Scientist: The target is the glyoxalase/bleomycin resistance protein/dioxygenase from Allomeiothermus silvanus: MNKYLSRVSLYTPDLEPALEFYRSLGLEPRRELPARKGHRAVELGFSGSPGQASSEAACLILHDDPRRQFTDLEIEVEDVRELYKTLKLNPAILWLELPGEGADGWQATLRGPDGNVLHIHSS

The starting nanobody, numbered sequentially like the target: DVQLQESGGGLVQAGGSLRLSCAASGSDDPFSRMGWWRQAPGKEREFVARITNDGRTFLADSVKGRFTISIDSAENTLALQMNRLKPEDTAVYYCFAIRGDVYWGQGTQVTVSS

Predicted starting complex, target first:
Amino acid sequence: MNKYLSRVSLYTPDLEPALEFYRSLGLEPRRELPARKGHRAVELGFSGSPGQASSEAACLILHDDPRRQFTDLEIEVEDVRELYKTLKLNPAILWLELPGEGADGWQATLRGPDGNVLHIHSS
Amino acid sequence: DVQLQESGGGLVQAGGSLRLSCAASGSDDPFSRMGWWRQAPGKEREFVARITNDGRTFLADSVKGRFTISIDSAENTLALQMNRLKPEDTAVYYCFAIRGDVYWGQGTQVTVSS
């Protein structure tokens, strides 16, 4: 069973010093993402995993947009539809986007009981 | 109070193209996800396309290669370019956006005649 965090988006007010810090933790910038309203976003990953697809290693997205200071989490789950059937019984969970089938698998979005938004996907 | 308004729907011949737009009002802040679902008469809503704040796009298998989703550079307008339309694409198209909560538009009708 392959469940893991696939992406975490984090805000920083100062991108260049933050990149230097995360590099010291062993994360390497992989690419610059498209700018939005003049704000940058950089994808980071561990350099020691060449050929590792996104299936076994999380990506950290570091961005400087102050309007997005919340953490944005993406989780790979084994089966989005089965998880939805189980979790829809919990009234503290708000489903922001019901399970939808795309070409690359299933995706859904929920807000958990603590107010955090999670994007879940399965192949 | 975020409001989404779709436009660009209409009647088109099979093989033709339409461009749907979705304008957000009530906030200039970016959404974490924006996209489209559609509902054909007598059917449940189905996913069409989604774009993330970092620019990744996801499309339903039935529209991949024919539809393109984008957000303008000012992040004010979501667009769905629909090419090589088929009668099976006939539906009401709903825009959605997510930031802490989900917001839906009222829908725009697309009718593809054979």

Colleague: All structures and outcomes here are computed rather than measured, with each substitution's effect inferred from how its predicted interface scores.

Scientist: The binder's F58, in CDR2, rests against the target's Q107. What does F58W do?

Colleague: It is inferior to the start by the score. No reliable pose emerges, so the cause is unclear, though the larger ring may be awkward to fit.

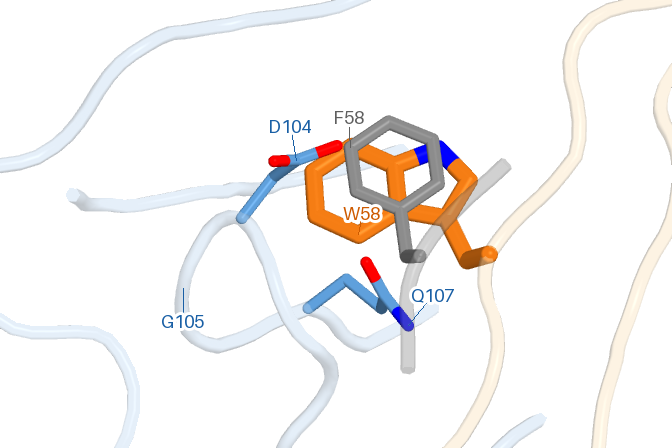
F58W near target D104, G105 and Q107, with the old side chain gray, the new one orange and target residues blue. Dashes in these pictures mark polar contacts in a single prediction; the text counts only contacts that most of the models share.

Scientist: G100 in CDR3 only grazes the target's L96, R111 and V117. What about G100P?

Colleague: That is a large predicted loss, with no dependable placement. Proline restricts the backbone, and this loop may need a bend that glycine allows.

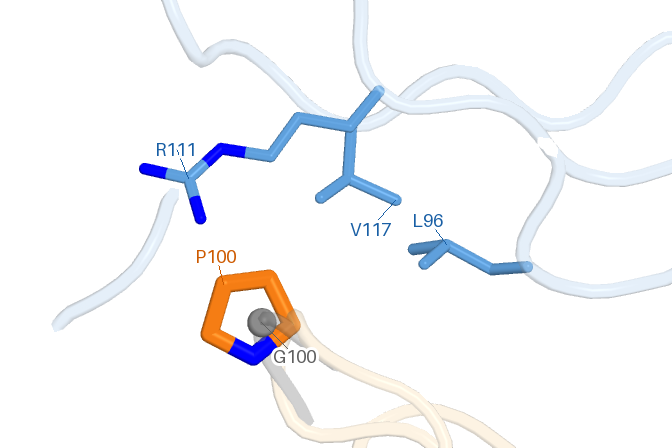
G100P with target L96, R111 and V117.

Scientist: F96, also in CDR3, lies against the target's E97. And F96Y?

Colleague: It is predicted to be harmless, but no better, so F96 stays. Tyrosine keeps the contact and hydrogen-bonds to E97. Elsewhere, binder D101 gains a salt bridge to target R111, while binder D54 loses target L33 and binder E75 loses target R36 and K37. These changes may cancel out.

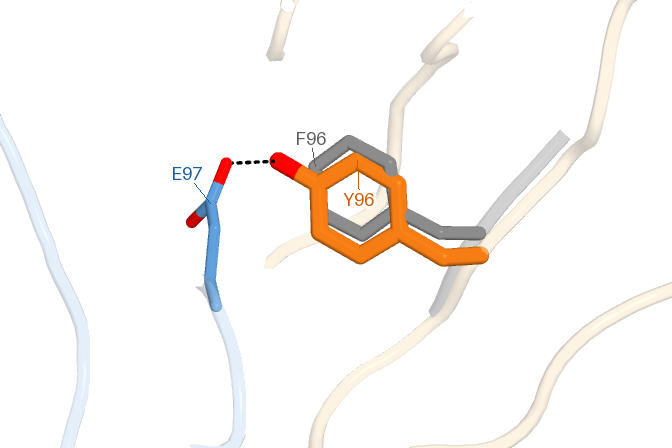
F96Y with target E97.

Scientist: R56 in CDR2 forms a salt bridge with the target's E74 but also touches its like-charged R7. How does R56A fare?

Colleague: Predicted affinity falls sharply, and the pose becomes uncertain. The bridge and the long side chain's packing probably outweigh any repulsion.

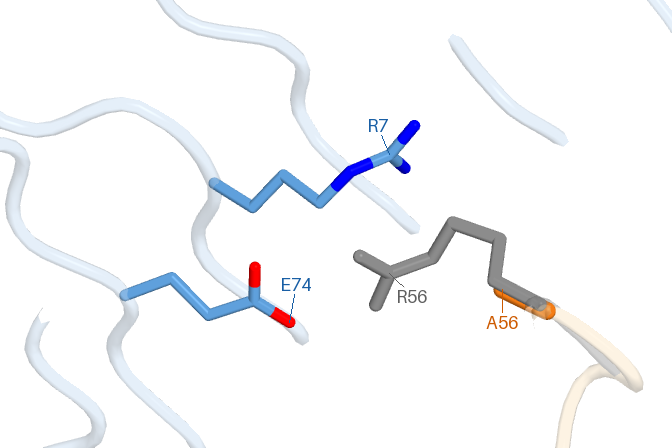
R56A overlaid on the earlier pose, with target R7 and E74.

Scientist: Next is P30W/I98R. P30 in CDR1 contacts the target's R67 and R68, and I98 in CDR3 contacts its L96 and T109.

Colleague: The pair is far inferior by the score and has no trustworthy pose. Tryptophan could crowd the target's loop, or arginine could put charge against a leucine, but their effects can't be separated.

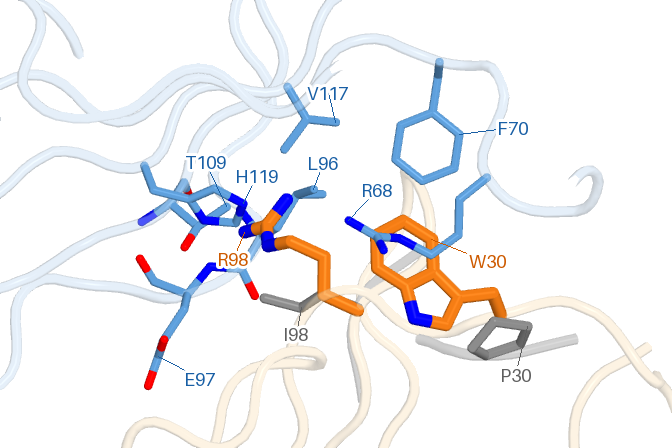
P30W/I98R overlaid on the earlier pose, with target residues including R68, F70, L96 and T109.

Scientist: R33 in CDR1 makes salt bridges to the target's D72 and E74 and leans on its H119. What happens with R33Y?

Colleague: It is predicted to diminish binding greatly, leaving the docking unresolved. Tyrosine has no positive charge to offer those two acids, which likely explains it.

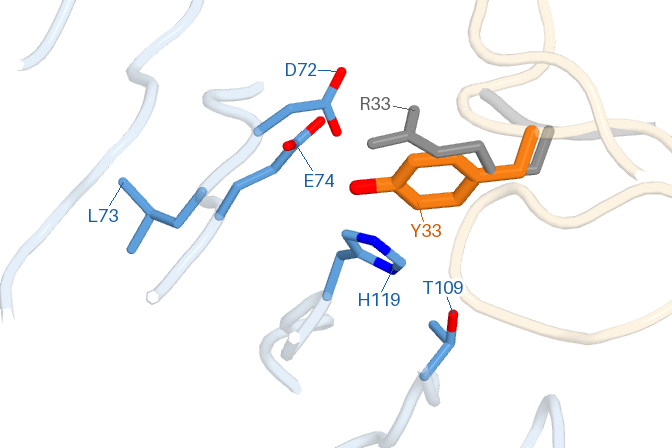
R33Y with target D72, L73, E74, T109 and H119.

Scientist: Back to binder F96 and its contact with target E97. What about F96G?

Colleague: A large predicted loss, without a settled pose. Removing the side chain probably leaves a gap and loosens the base of CDR3.

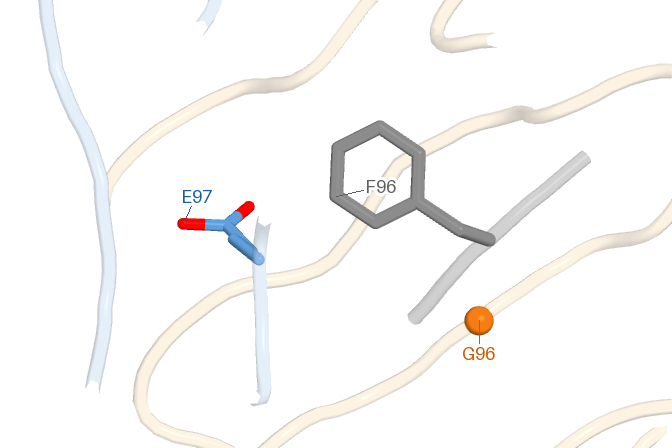
F96G with target E97.

Scientist: And F96L, putting another hydrophobic side chain beside the target's E97?

Colleague: That is predicted to be harmful, though less so than glycine. Its placement is uncertain, but hydrophobicity alone seems insufficient.

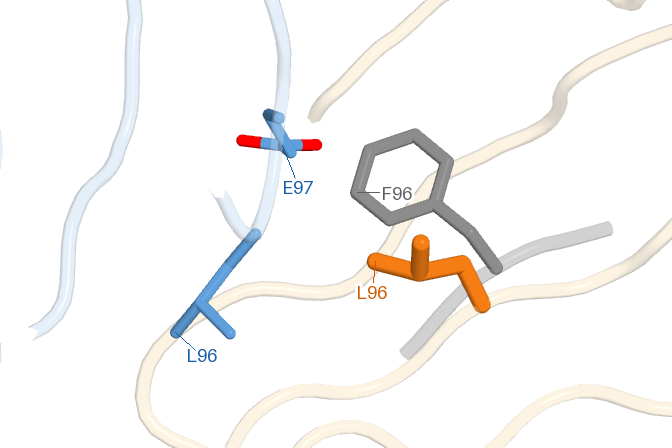
F96L with target L96 and E97.

Scientist: What about F96I at that same contact?

Colleague: Predicted affinity drops steeply, again with no reliable pose. Only tyrosine matches phenylalanine among these variants, suggesting that the position needs a flat aromatic ring.

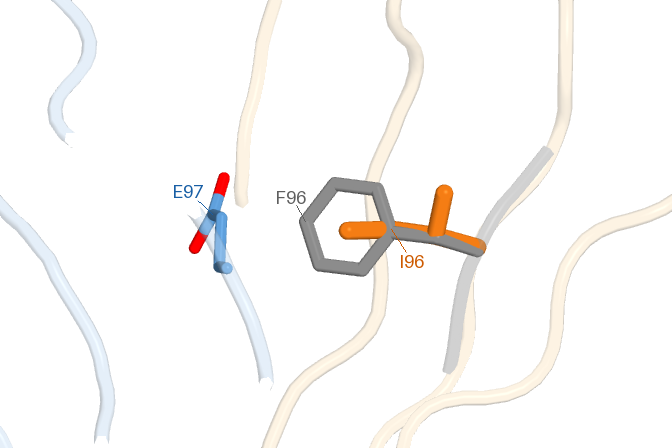
F96I overlaid on the earlier pose, with target E97.

Scientist: Now N53S/F58W, both in CDR2. N53 touches the target's R68 and hydrogen-bonds through its backbone to the target's R36, while F58 meets the target's Q107.

Colleague: This is a predicted gain and becomes the best design so far. S53 keeps both contacts and adds a hydrogen bond to R68, and W58 rests on Q107. Binder E75 loses its salt bridge to R36. Since F58W alone was unfavorable, the serine's new bond is a plausible explanation, but N53S has no variant of its own, and the two may work together.

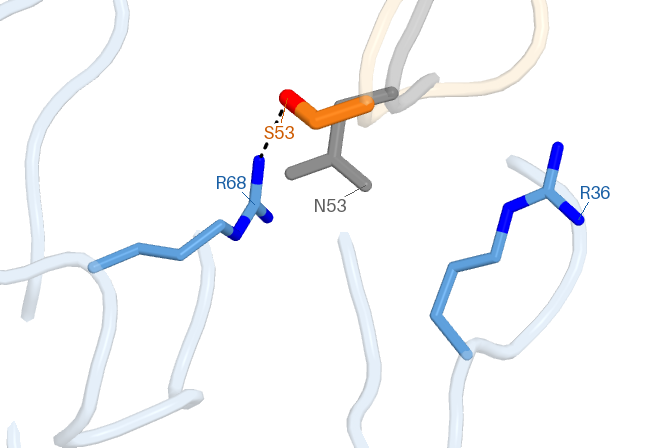
N53S with target R36 and R68.

Scientist: On that background, what does P30D do where the proline meets the target's R67 and R68?

Colleague: It is predicted to boost binding and is carried forward. D30 retains both contacts, forms a salt bridge with target K37 and makes a backbone-to-backbone hydrogen bond with R67. Binder D54 also trades target L33 for a salt bridge to target R7. An acid probably suits these basic loops well enough to offset the target's nearby D65.

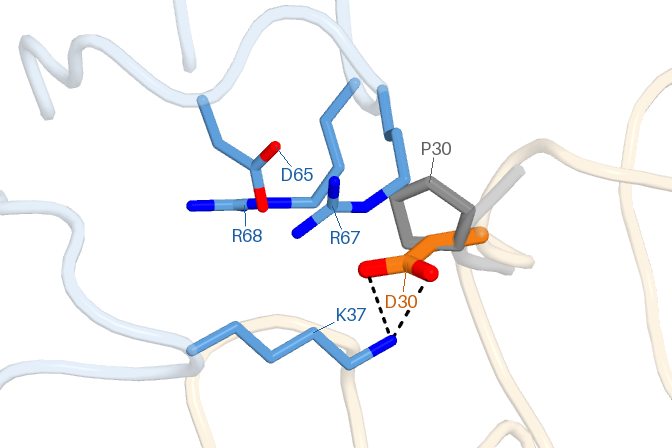
P30D with target K37, D65, R67 and R68.

Scientist: Consider R33G/R50Y. R33 pairs with the target's D72 and E74. R50, in CDR2, has a salt bridge to the target's E97 and a hydrogen bond to its Q107.

Colleague: Against the best design so far, predicted affinity plunges and no convincing complex forms. Stripping the charged partners from those acids is the likely cause, though R50's share is unknown.

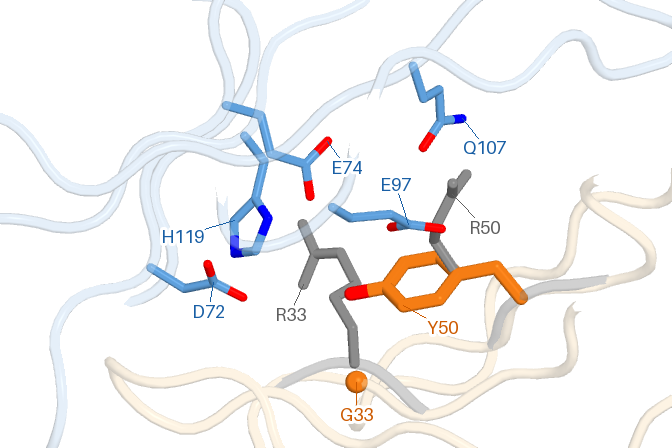
R33G/R50Y overlaid on the earlier pose, with target D72, E74, E97, Q107 and H119.

Scientist: And S53D/I98V? S53 hydrogen-bonds to the target's R36 and R68, and I98 sits against its L96 and T109.

Colleague: Together they are predicted to be very harmful, with the pose in doubt. Aspartate looks suited to arginines but might fit poorly, while the shorter valine might lose packing. Either could be responsible.

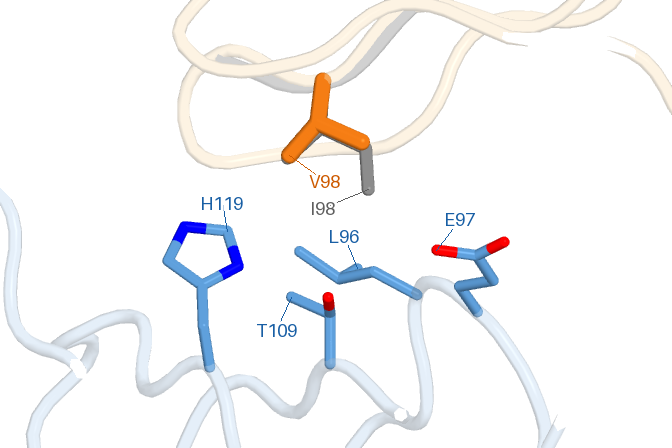
I98V overlaid on the earlier pose, with target L96, E97, T109 and H119.

Scientist: L59 in CDR2 shares a backbone-to-backbone hydrogen bond with the target's A103. What about L59M?

Colleague: The score is essentially unchanged, and leucine stays. Methionine keeps the bond, presumably because it doesn't involve the side chain.

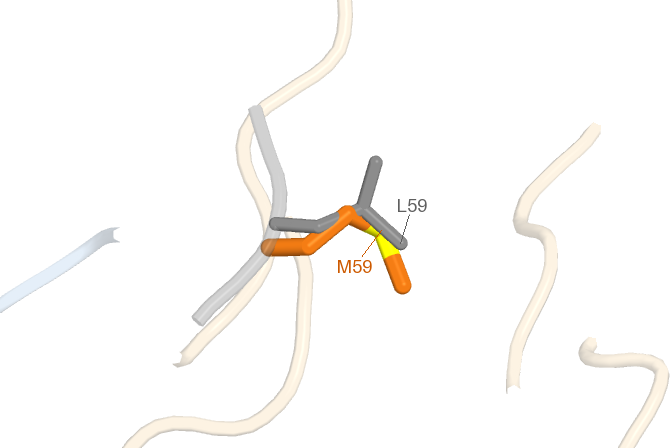
L59M, with no target residue close enough to be drawn.

Scientist: Then R56W/I98G. R56 touches the target's R7 and pairs with its E74, and I98 meets its L96 and T109.

Colleague: That variant is far inferior by the score and can't be placed reliably. It removes both a salt bridge and a hydrophobic side chain. The result echoes R56A, but I98G could contribute too.

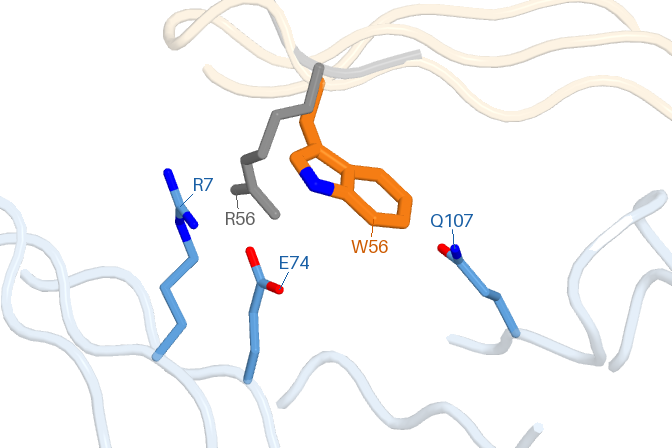
R56W overlaid on the earlier pose, with target R7, E74 and Q107.

Scientist: Binder W58 lies against the target's Q107. How does W58R do?

Colleague: It brings a heavy predicted loss and an uncertain pose. A flexible, charged side chain probably can't replace a ring's broad contact with the glutamine.

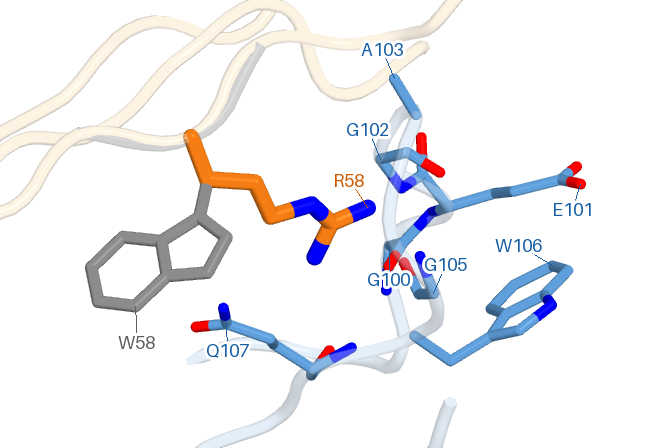
W58R overlaid on the earlier pose, with target residues including G102, A103, W106 and Q107.

Scientist: V102 in CDR3 touches the target's L96. What does V102S do?

Colleague: It is predicted to be helpful and is kept. Serine still touches L96 and adds a hydrogen bond to its backbone, which valine's side chain cannot make and which may explain the gain. Binder W37 also picks up contact with target P99.

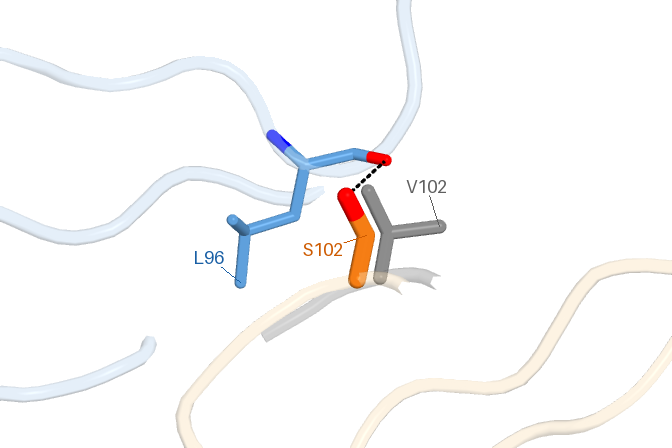
V102S with target L96.

Scientist: Which design is best overall?

Colleague: The one carrying P30D/N53S/F58W/V102S. It is far superior to the start by the score, although its predicted interface is only moderately confident: DVQLQESGGGLVQAGGSLRLSCAASGSDDDFSRMGWWRQAPGKEREFVARITSDGRTWLADSVKGRFTISIDSAENTLALQMNRLKPEDTAVYYCFAIRGDSYWGQGTQVTVSS

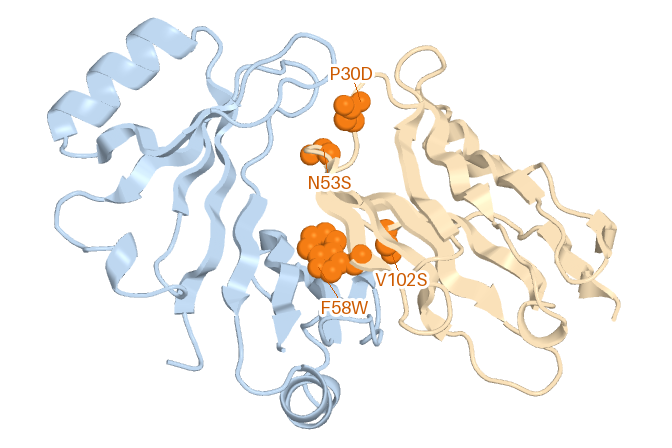
The final complex, with the target pale blue, the binder pale orange and side chains that differ from the start as orange spheres.

Scientist: So what does this target want from a binder?

Colleague: The predictions favor arginines at binder positions 33 and 56, facing the target's acidic D72 and E74. R50 pairs similarly with target E97, though it was never changed alone. Toward the target's basic loops, they favor aspartate at 30 and, alongside W58, serine at 53.

They also favor aromatic rings at binder 96 and 58, against target E97 and Q107, and a small hydrogen-bonding side chain at 102 for the backbone of target L96. The framework's W37 and F47, neither varied, cover the loop around target G100, while binder 59 contributes through its backbone and accepts leucine or methionine.

By these predictions, avoid removing the arginines, replacing the rings with nonaromatic side chains or putting proline at binder 100. Keeping I98 is prudent, since every variant that changed it fared much worse, although each carried a second substitution.